# Designing an antibody Fv against an ArnR1-like winged helix protein

Our target is an ArnR1-like winged helix-turn-helix domain-containing protein from a Candidatus Bathyarchaeota archaeon.

Target sequence: MVDGLAGKRRGRIEIMMDILDRASKGMNKTDIGYGANLNLNMVNGYLPLLMKRGLIVRVDGETGDIFRITQKGRKVLKNYREIEKIT

Starting Fv, with heavy (HC) and light (LC) chains each numbered sequentially: VH: EVQLVESGPALVKPTQTLTLTCSFSGFSLSTTHAIVSWIRQPPGKALEWLALIDTEGDSDYITYSSSLKTRLTISKDTSKSQVVLTMTNMDPVDTATYYCARIELTGTTIRRIFDLWGRGTLVTVSS VL: QPVLTQPPSASGTPGQRVTISCSGSSSNIGSYYASWYQQVPGTAPKLLIYGNNKRPSGVPDRFSGSKSATSASLAISGLQSEDEADYYCAAPAGRYSDGAVFGGGTKLTVL

The predicted pose of the binder on its target:
Amino acid sequence: MVDGLAGKRRGRIEIMMDILDRASKGMNKTDIGYGANLNLNMVNGYLPLLMKRGLIVRVDGETGDIFRITQKGRKVLKNYREIEKIT
Amino acid sequence: EVQLVESGPALVKPTQTLTLTCSFSGFSLSTTHAIVSWIRQPPGKALEWLALIDTEGDSDYITYSSSLKTRLTISKDTSKSQVVLTMTNMDPVDTATYYCARIELTGTTIRRIFDLWGRGTLVTVSS
Amino acid sequence: QPVLTQPPSASGTPGQRVTISCSGSSSNIGSYYASWYQQVPGTAPKLLIYGNNKRPSGVPDRFSGSKSATSASLAISGLQSEDEADYYCAAPAGRYSDGAVFGGGTKLTVL
Repeated sequence: MVDGLAGKRRGRIEIMMDILDRASKGMNKTDIGYGANLNLNMVNGYLPLLMKRGLIVRVDGETGDIFRITQKGRKVLKNYREIEKIT
Repeated sequence: EVQLVESGPALVKPTQTLTLTCSFSGFSLSTTHAIVSWIRQPPGKALEWLALIDTEGDSDYITYSSSLKTRLTISKDTSKSQVVLTMTNMDPVDTATYYCARIELTGTTIRRIFDLWGRGTLVTVSS
Repeated sequence: QPVLTQPPSASGTPGQRVTISCSGSSSNIGSYYASWYQQVPGTAPKLLIYGNNKRPSGVPDRFSGSKSATSASLAISGLQSEDEADYYCAAPAGRYSDGAVFGGGTKLTVL
């Protein structure tokens, strides 16, 4: 399921980049899902992948974790946007 | 063993700019990610957080104390494994011991605590 | 003025239990983990308690922490002369980019 609640279809890479963009200042799972038009199951599927790749870090929170883009993630997002402009 | 060591002038005159360096040993910023804060402590007074820099890559998560941000600049020199703090327009009330400290990063998790501190460097601001 | 409020001093005799309070707000201790630092005079602070109540390796179990609502507490049982130090509570100030806030510190005297 790649297109969440908005009904628009996106590829996996675009979804990953949308998550990175929403996590720029740190955001919990619910707000990431809302901002990237993903249900919770999709968020739970993508966040571990992005963390394994070093693109997002978890910031320990007592009442809920916050997920924040890493510097590596910002570089990947920037490069994706540059490639998208050329192609 | 990873260590942090602060260096800079012991004496600064009012209005001058202070430059402090935090040097890592047992650790290379060119190959290893660190999150570093500067924290100061006036003699006999409480700790005050000043600034933070995330040293990963060529990008910069940099934040400053809101009350001091117009006077502070934090940067890194990864080739020297150093973090640098600059504070402009020094005043006698800025007399303090200045510490650099590492924020704990465990795998892919940041625990907003200072798990490693330098020994501190006393900066006196006096005419 | 420090954002987190601590008593400026505390005292006890060897073997006693002493508690040090730390009063914050919903924007710091009420929403984020509290931590405590011990500062022996003339030395840098050292992490003593994190995650409200957890001890790093090397910290004796006579040090304990707790949190209730917007307040944190450090307890030292079996007080010893080497526990004479300044104690600071700390918490995140909010979002990751907002840094940390410290208490005003408590000077503990062992009588």

Every structure and outcome we discuss is a computed prediction, and none comes from an experiment.

## CDR-H2 and the target's basic residues

We begin with two HC substitutions, D to Y at position 54 and D to V at position 58. They are predicted to weaken binding relative to our template, the starting Fv. HC D54 forms a salt bridge with target R68, which tyrosine cannot reproduce, while HC D58 has no steady partner. Losing that bridge is a plausible cause, but the variant's placement on the target is uncertain.

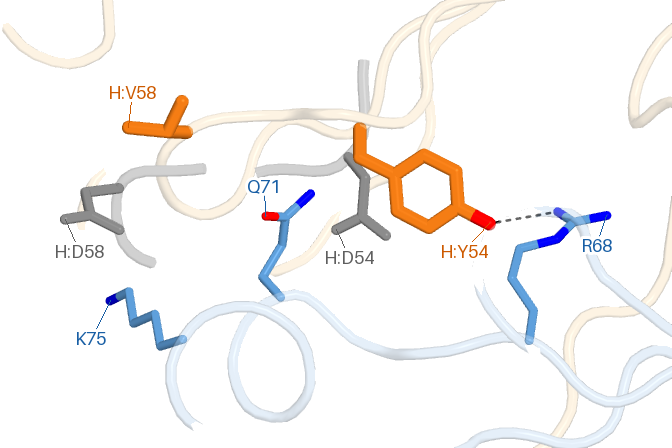
HC D to Y at 54 and D to V at 58 near target R68, Q71 and K75, with old side chains gray, new ones orange and target residues blue. Dashes in these pictures mark polar contacts in a single prediction; the text follows the consensus of the predictions, so the two can differ.

Design 2 makes HC E to Y at position 56 and D to S at position 58, and it is expected to bind worse than the template. HC E56 rests against target T70 and Q71 and hydrogen-bonds to the Q71 backbone. No reliable complex emerges, so we cannot tell what replaces those contacts.

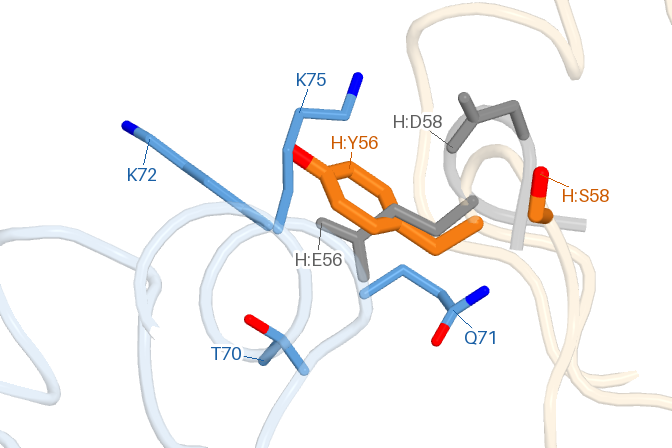
HC E to Y at 56 and D to S at 58, with target T70, Q71, K72 and K75.

For HC E to F at position 56 with D to N at position 60, the computed outcome is negative for binding. Phenylalanine cannot make the glutamate's hydrogen bond, and HC D60 has no regular contact to lose. With the binding mode unresolved, either substitution could be responsible.

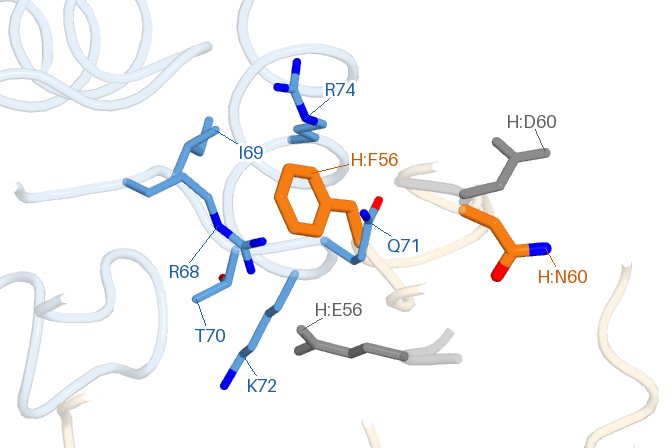
HC E to F at 56 and D to N at 60, overlaid on the template's pose near target R68 to K72 and R74.

## CDR-H3 and the target's strand

Now we pair HC E to F at position 56 with T to F at position 108. This design is predicted to perform like the template. HC F56 only grazes target R68, T70 and Q71. HC F108 keeps the threonine's contact with target M51 and its backbone hydrogen bond to R58, and also reaches G54. A backbone bond can survive a change of side chain, which may explain the tolerance.

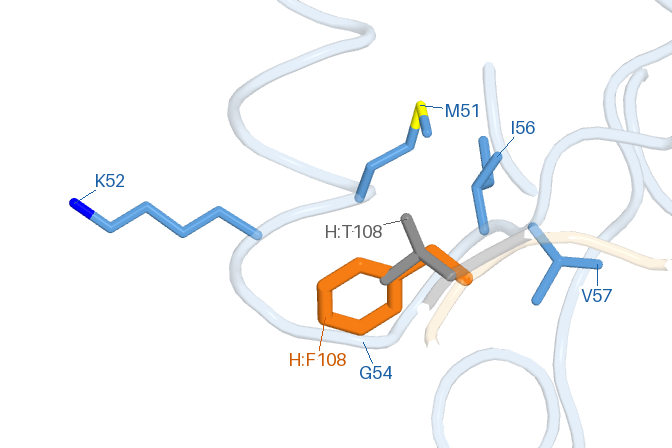
HC T to F at 108, with target M51, K52, G54, I56 and V57.

Next come HC I to L at position 110 and LC Y to D at position 33. The prediction is essentially no change in affinity. HC L110 keeps the backbone bonds to target R58 and D60 and still touches V59, though no longer V57. LC Y33 lies along target D60 to E62, whereas the aspartate gains a backbone bond to G61 but sits near the like charge of D60. HC R112 gains a salt bridge to target E62 as HC D54 loses its own to R68, so gains and losses may cancel. The template stays.

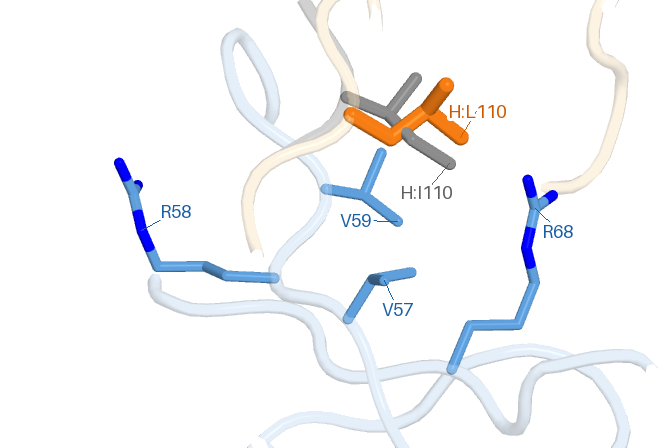
HC I to L at 110, with target V57, R58, V59 and R68.

In design 6, HC E to S at position 56 and T to Y at position 109 are predicted to leave the Fv a weaker binder. HC T109 hydrogen-bonds to target R58 and touches D60, and a bulky ring may fit there poorly. But the HC E56 contacts are also at stake, and the new geometry is uncertain.

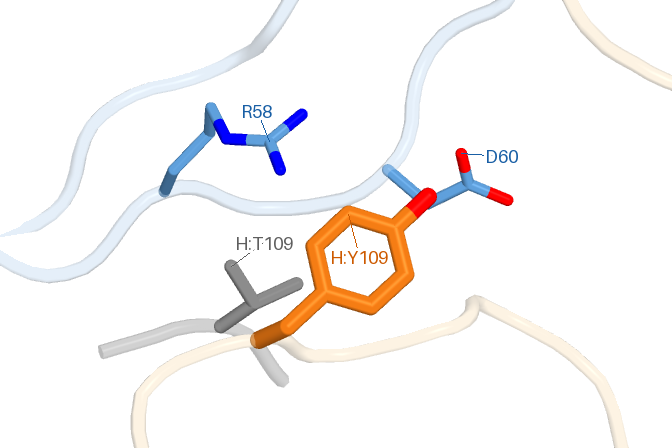
HC T to Y at 109, with target R58 and D60.

With HC Y to L at position 61 and T to K at position 109, the Fv is modelled to bind worse than the template. HC Y61 leans on target R68 and I69 and hydrogen-bonds to R74 and the backbones of S24 and I69. Leucine's side chain offers no such bonds, and the lysine could land near the like charge of target R58. Both are inferences, since the variant finds no dependable position.

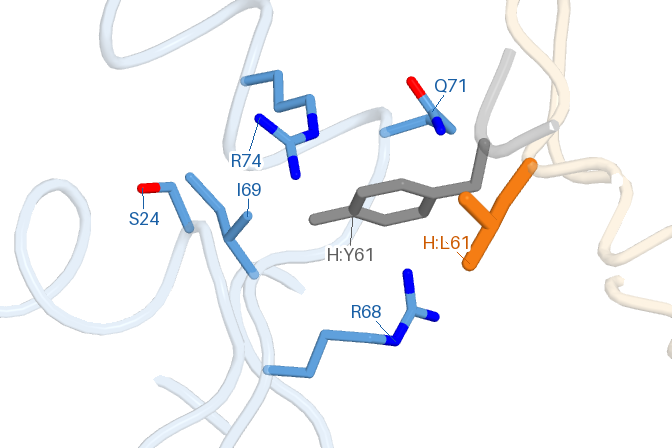
HC Y to L at 61, with target S24, R68, I69, Q71 and R74.

We then try HC E to S at position 56 with T to Q at position 109, and the computed result is unfavorable for binding. Glutamine is polar like threonine, but longer, and again the complex is unresolved. Every replacement of HC T109 has come with another substitution, so its own importance remains open.

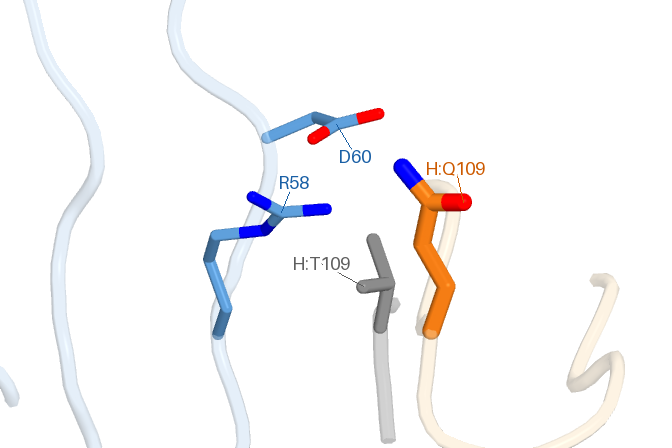
HC T to Q at 109, overlaid on the template's pose beside target R58 and D60.

## The light-chain loops and their heavy-chain neighbors

Design 9 combines HC S to D at position 59 with LC N to D at position 52, and is expected to underperform the template. HC S59 merely brushes target Q71 and R74, while LC N52 hydrogen-bonds to target E62. An aspartate facing that glutamate could be repelled, although we have no trustworthy structure to check.

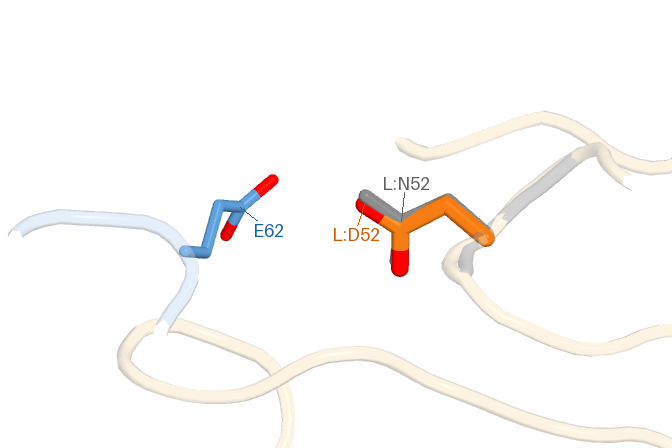
LC N to D at 52, overlaid on the template's pose beside target E62.

Take HC I to L at position 110 with LC D to L at position 98. The prediction is a large gain of affinity. HC L110 preserves the isoleucine's contacts with target V57 and V59 and both backbone bonds. LC D98 has no steady partner, but the leucine settles against target R68, a reminder that arginine offers a nonpolar stem as well as a charge. HC D58 also gains a salt bridge to target K75, while HC E56 loses its bond to Q71. The new leucine contact is an attractive explanation, though neither substitution is tested alone. This design becomes the template.

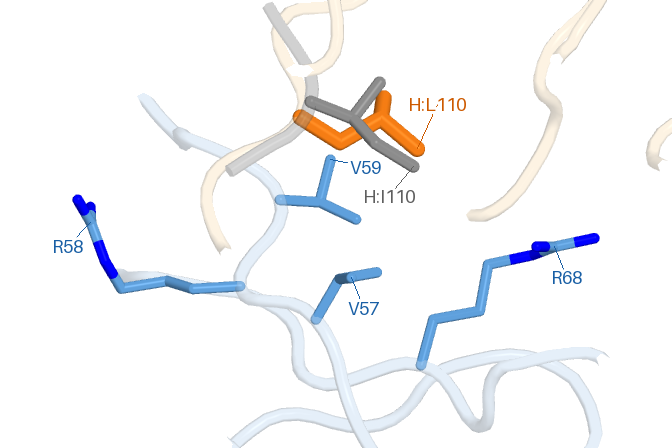
HC I to L at 110, with target V57, R58, V59 and R68.

HC Y to D at position 61 and LC Y to F at position 32 are predicted to make the Fv bind more tightly than this template. By now HC Y61 only skims target R68, Q71 and R74, whereas aspartate forms salt bridges with both arginines. Either ring at LC position 32 hardly reaches target E62. Charge pairing is thus the likelier explanation, and the leucine tried earlier at HC position 61 could not supply it. We carry both substitutions forward.

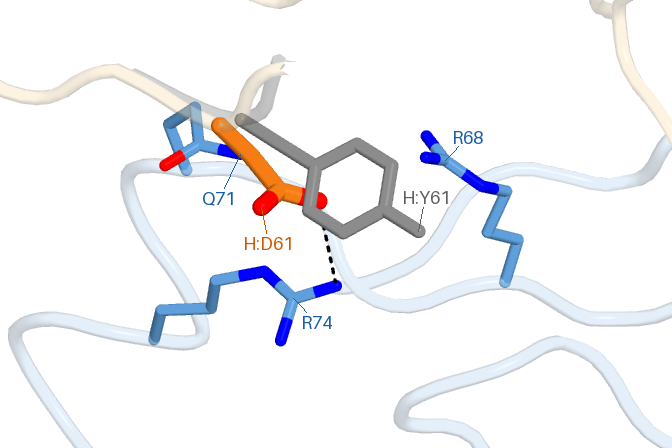
HC Y to D at 61, with target R68, Q71 and R74.

Design 12, HC D to N at position 58 with LC Y to W at position 33, is expected to bind much worse than the template. The neutral asparagine gives up the salt bridge to target K75. The tryptophan touches only target D60, where tyrosine also covers G61 and E62, and HC L105 loses target V57. Both flanks suffer, so we cannot divide the blame.

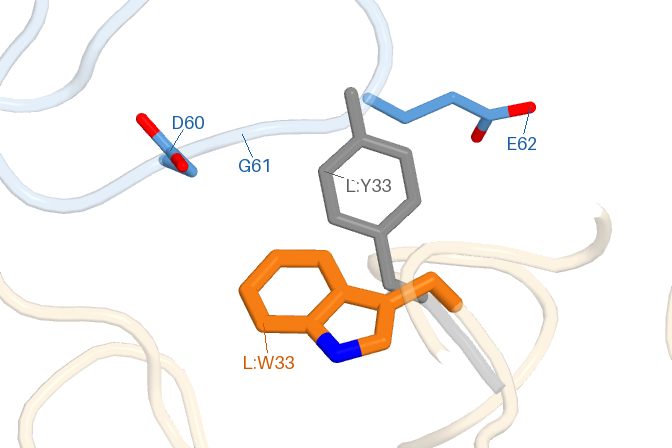
LC Y to W at 33 beside target D60, G61 and E62, with the template overlaid on the new pose.

For LC N to Q at position 52 and Y to I at position 96, the computed effect on binding is strongly negative. The longer amide loses the hydrogen bond to target E62. LC Y96, which in this template nestles against target G26, M27 and I66, gives way to an isoleucine with only glancing contacts. The Fv shifts, and HC D54 loses its bridge to target R68. New contacts from HC R111 to target D60 and E62 apparently do not compensate.

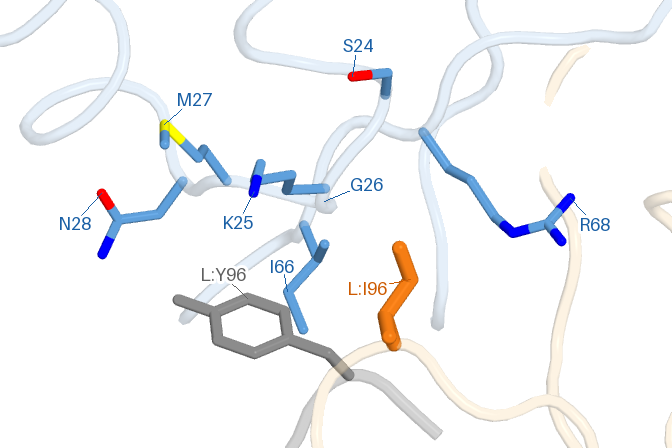
LC Y to I at 96, with target S24 to N28, I66 and R68.

## Around target T70 and the G26 loop

Now consider HC E to L at position 56 and I to V at position 103. This Fv is predicted to outperform the template. HC E56 here touches target Q71 and bonds to the K72 backbone, while leucine lies against I69, T70 and R74. Neither residue at HC position 103 steadily contacts the target. HC H33 and T55 gain hydrogen bonds to target Q71, and HC D58 lets go of K75. A mid-sized aliphatic group may fit better than the rings or serine tried at HC position 56, though those had different partners and an earlier template. This is our new template.

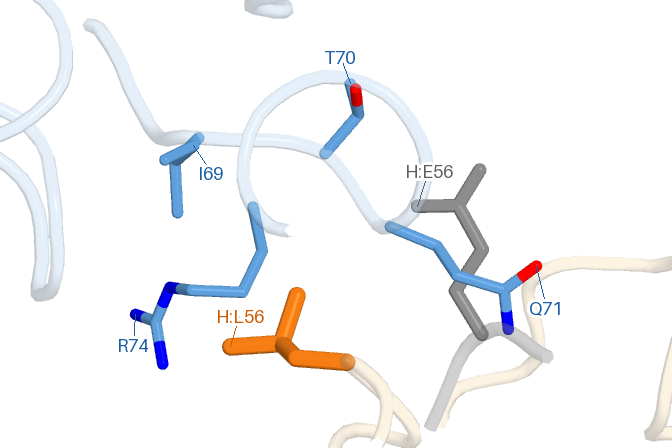
HC E to L at 56 near target I69, T70, Q71 and R74, with the previous template overlaid on the new pose.

Next are HC L to Y at position 105 and LC Y to P at position 96. The predicted outcome is a large loss of affinity. HC Y105 keeps the leucine's contact with target V57 and adds T70. The proline, however, touches only target K25, giving up the tyrosine's contacts with G26, M27 and I66 and its hydrogen bond to N28. That loss seems the likelier cause, though HC T108 also parts from target M51.

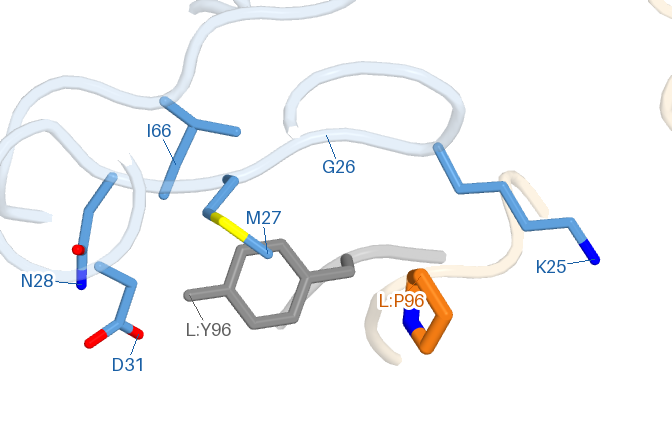
LC Y to P at 96, with target K25 to N28, D31 and I66.

HC H to D at position 33 and L to I at position 110 are expected to weaken binding greatly. HC H33 rests on target T70 and Q71 and bonds to the Q71 backbone, while aspartate holds no steady contact. HC T55 and S59 lose their hydrogen bonds to the target too. The isoleucine makes the same contacts as leucine, so suspicion falls on losing the histidine.

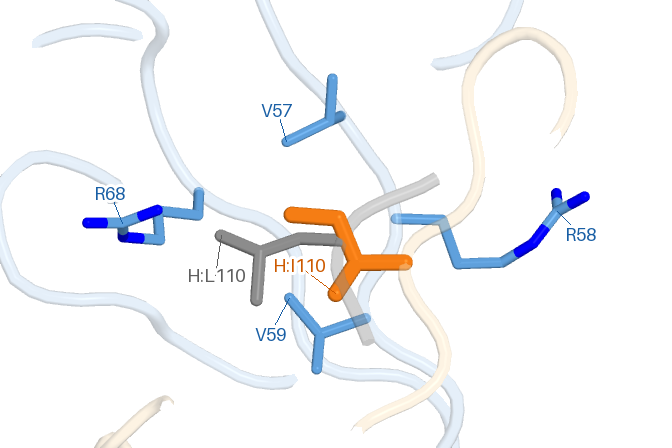
HC L to I at 110, with target V57, R58, V59 and R68.

With LC R to N at position 95 and Y to F at position 96, the Fv is predicted to bind much worse than the template. LC R95 only grazes target T63 and I66. Phenylalanine keeps the ring of LC Y96 but lacks the hydroxyl, which may be needed for the bond to target N28. The placement is too uncertain to confirm this.

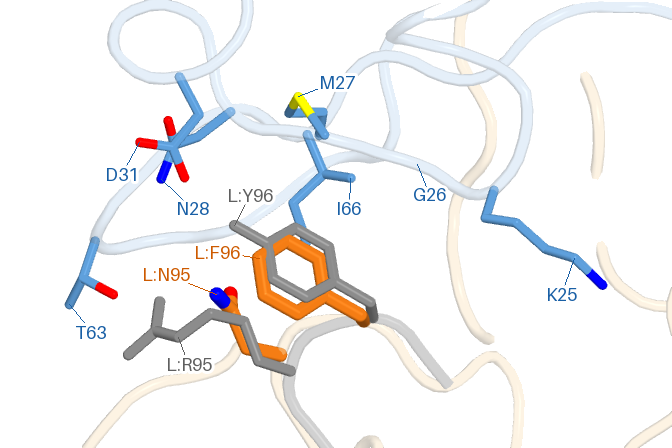
LC R to N at 95 and Y to F at 96, with target K25 to N28, D31, T63 and I66.

## The whole interface

The best overall is design 14, predicted to bind far better than the starting Fv, with a confidently modelled interface. It carries HC L56, D61, V103 and L110, and LC F32 and L98.

Final sequence: VH: EVQLVESGPALVKPTQTLTLTCSFSGFSLSTTHAIVSWIRQPPGKALEWLALIDTLGDSDDITYSSSLKTRLTISKDTSKSQVVLTMTNMDPVDTATYYCARVELTGTTLRRIFDLWGRGTLVTVSS VL: QPVLTQPPSASGTPGQRVTISCSGSSSNIGSFYASWYQQVPGTAPKLLIYGNNKRPSGVPDRFSGSKSATSASLAISGLQSEDEADYYCAAPAGRYSLGAVFGGGTKLTVL

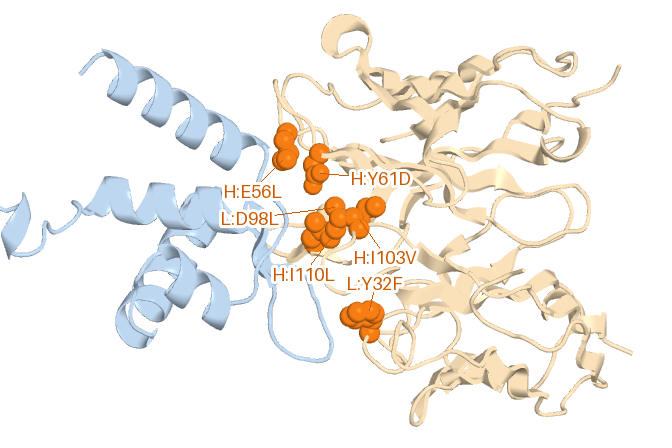
The final complex, with the target pale blue, the Fv pale orange and side chains that differ from the start as orange spheres.

So what does this target want? The predictions favor a CDR-H3 that pairs its backbone with target R58 and D60 through HC positions 108 and 110, with aliphatic side chains at HC positions 105 and 110 covering target V57 and V59. They favor complementary charges on either side: HC D54 and D61 at target R68, HC D58 at K78, HC R111 at D60, and LC K67 at E62, where LC N52 adds a hydrogen bond.

Among those charges, they favor leucines at LC position 98 against target R68 and at HC position 56 against I69, T70 and R74. They also favor keeping HC H33 beside target Q71 and LC Y96 against G26 to N28 and I66.

The designs to avoid, on these predictions, replace that histidine or tyrosine, remove the charge at HC position 54 or 58, or alter HC T109 or LC N52. Because substitutions always come in pairs here, each single-position preference remains an inference.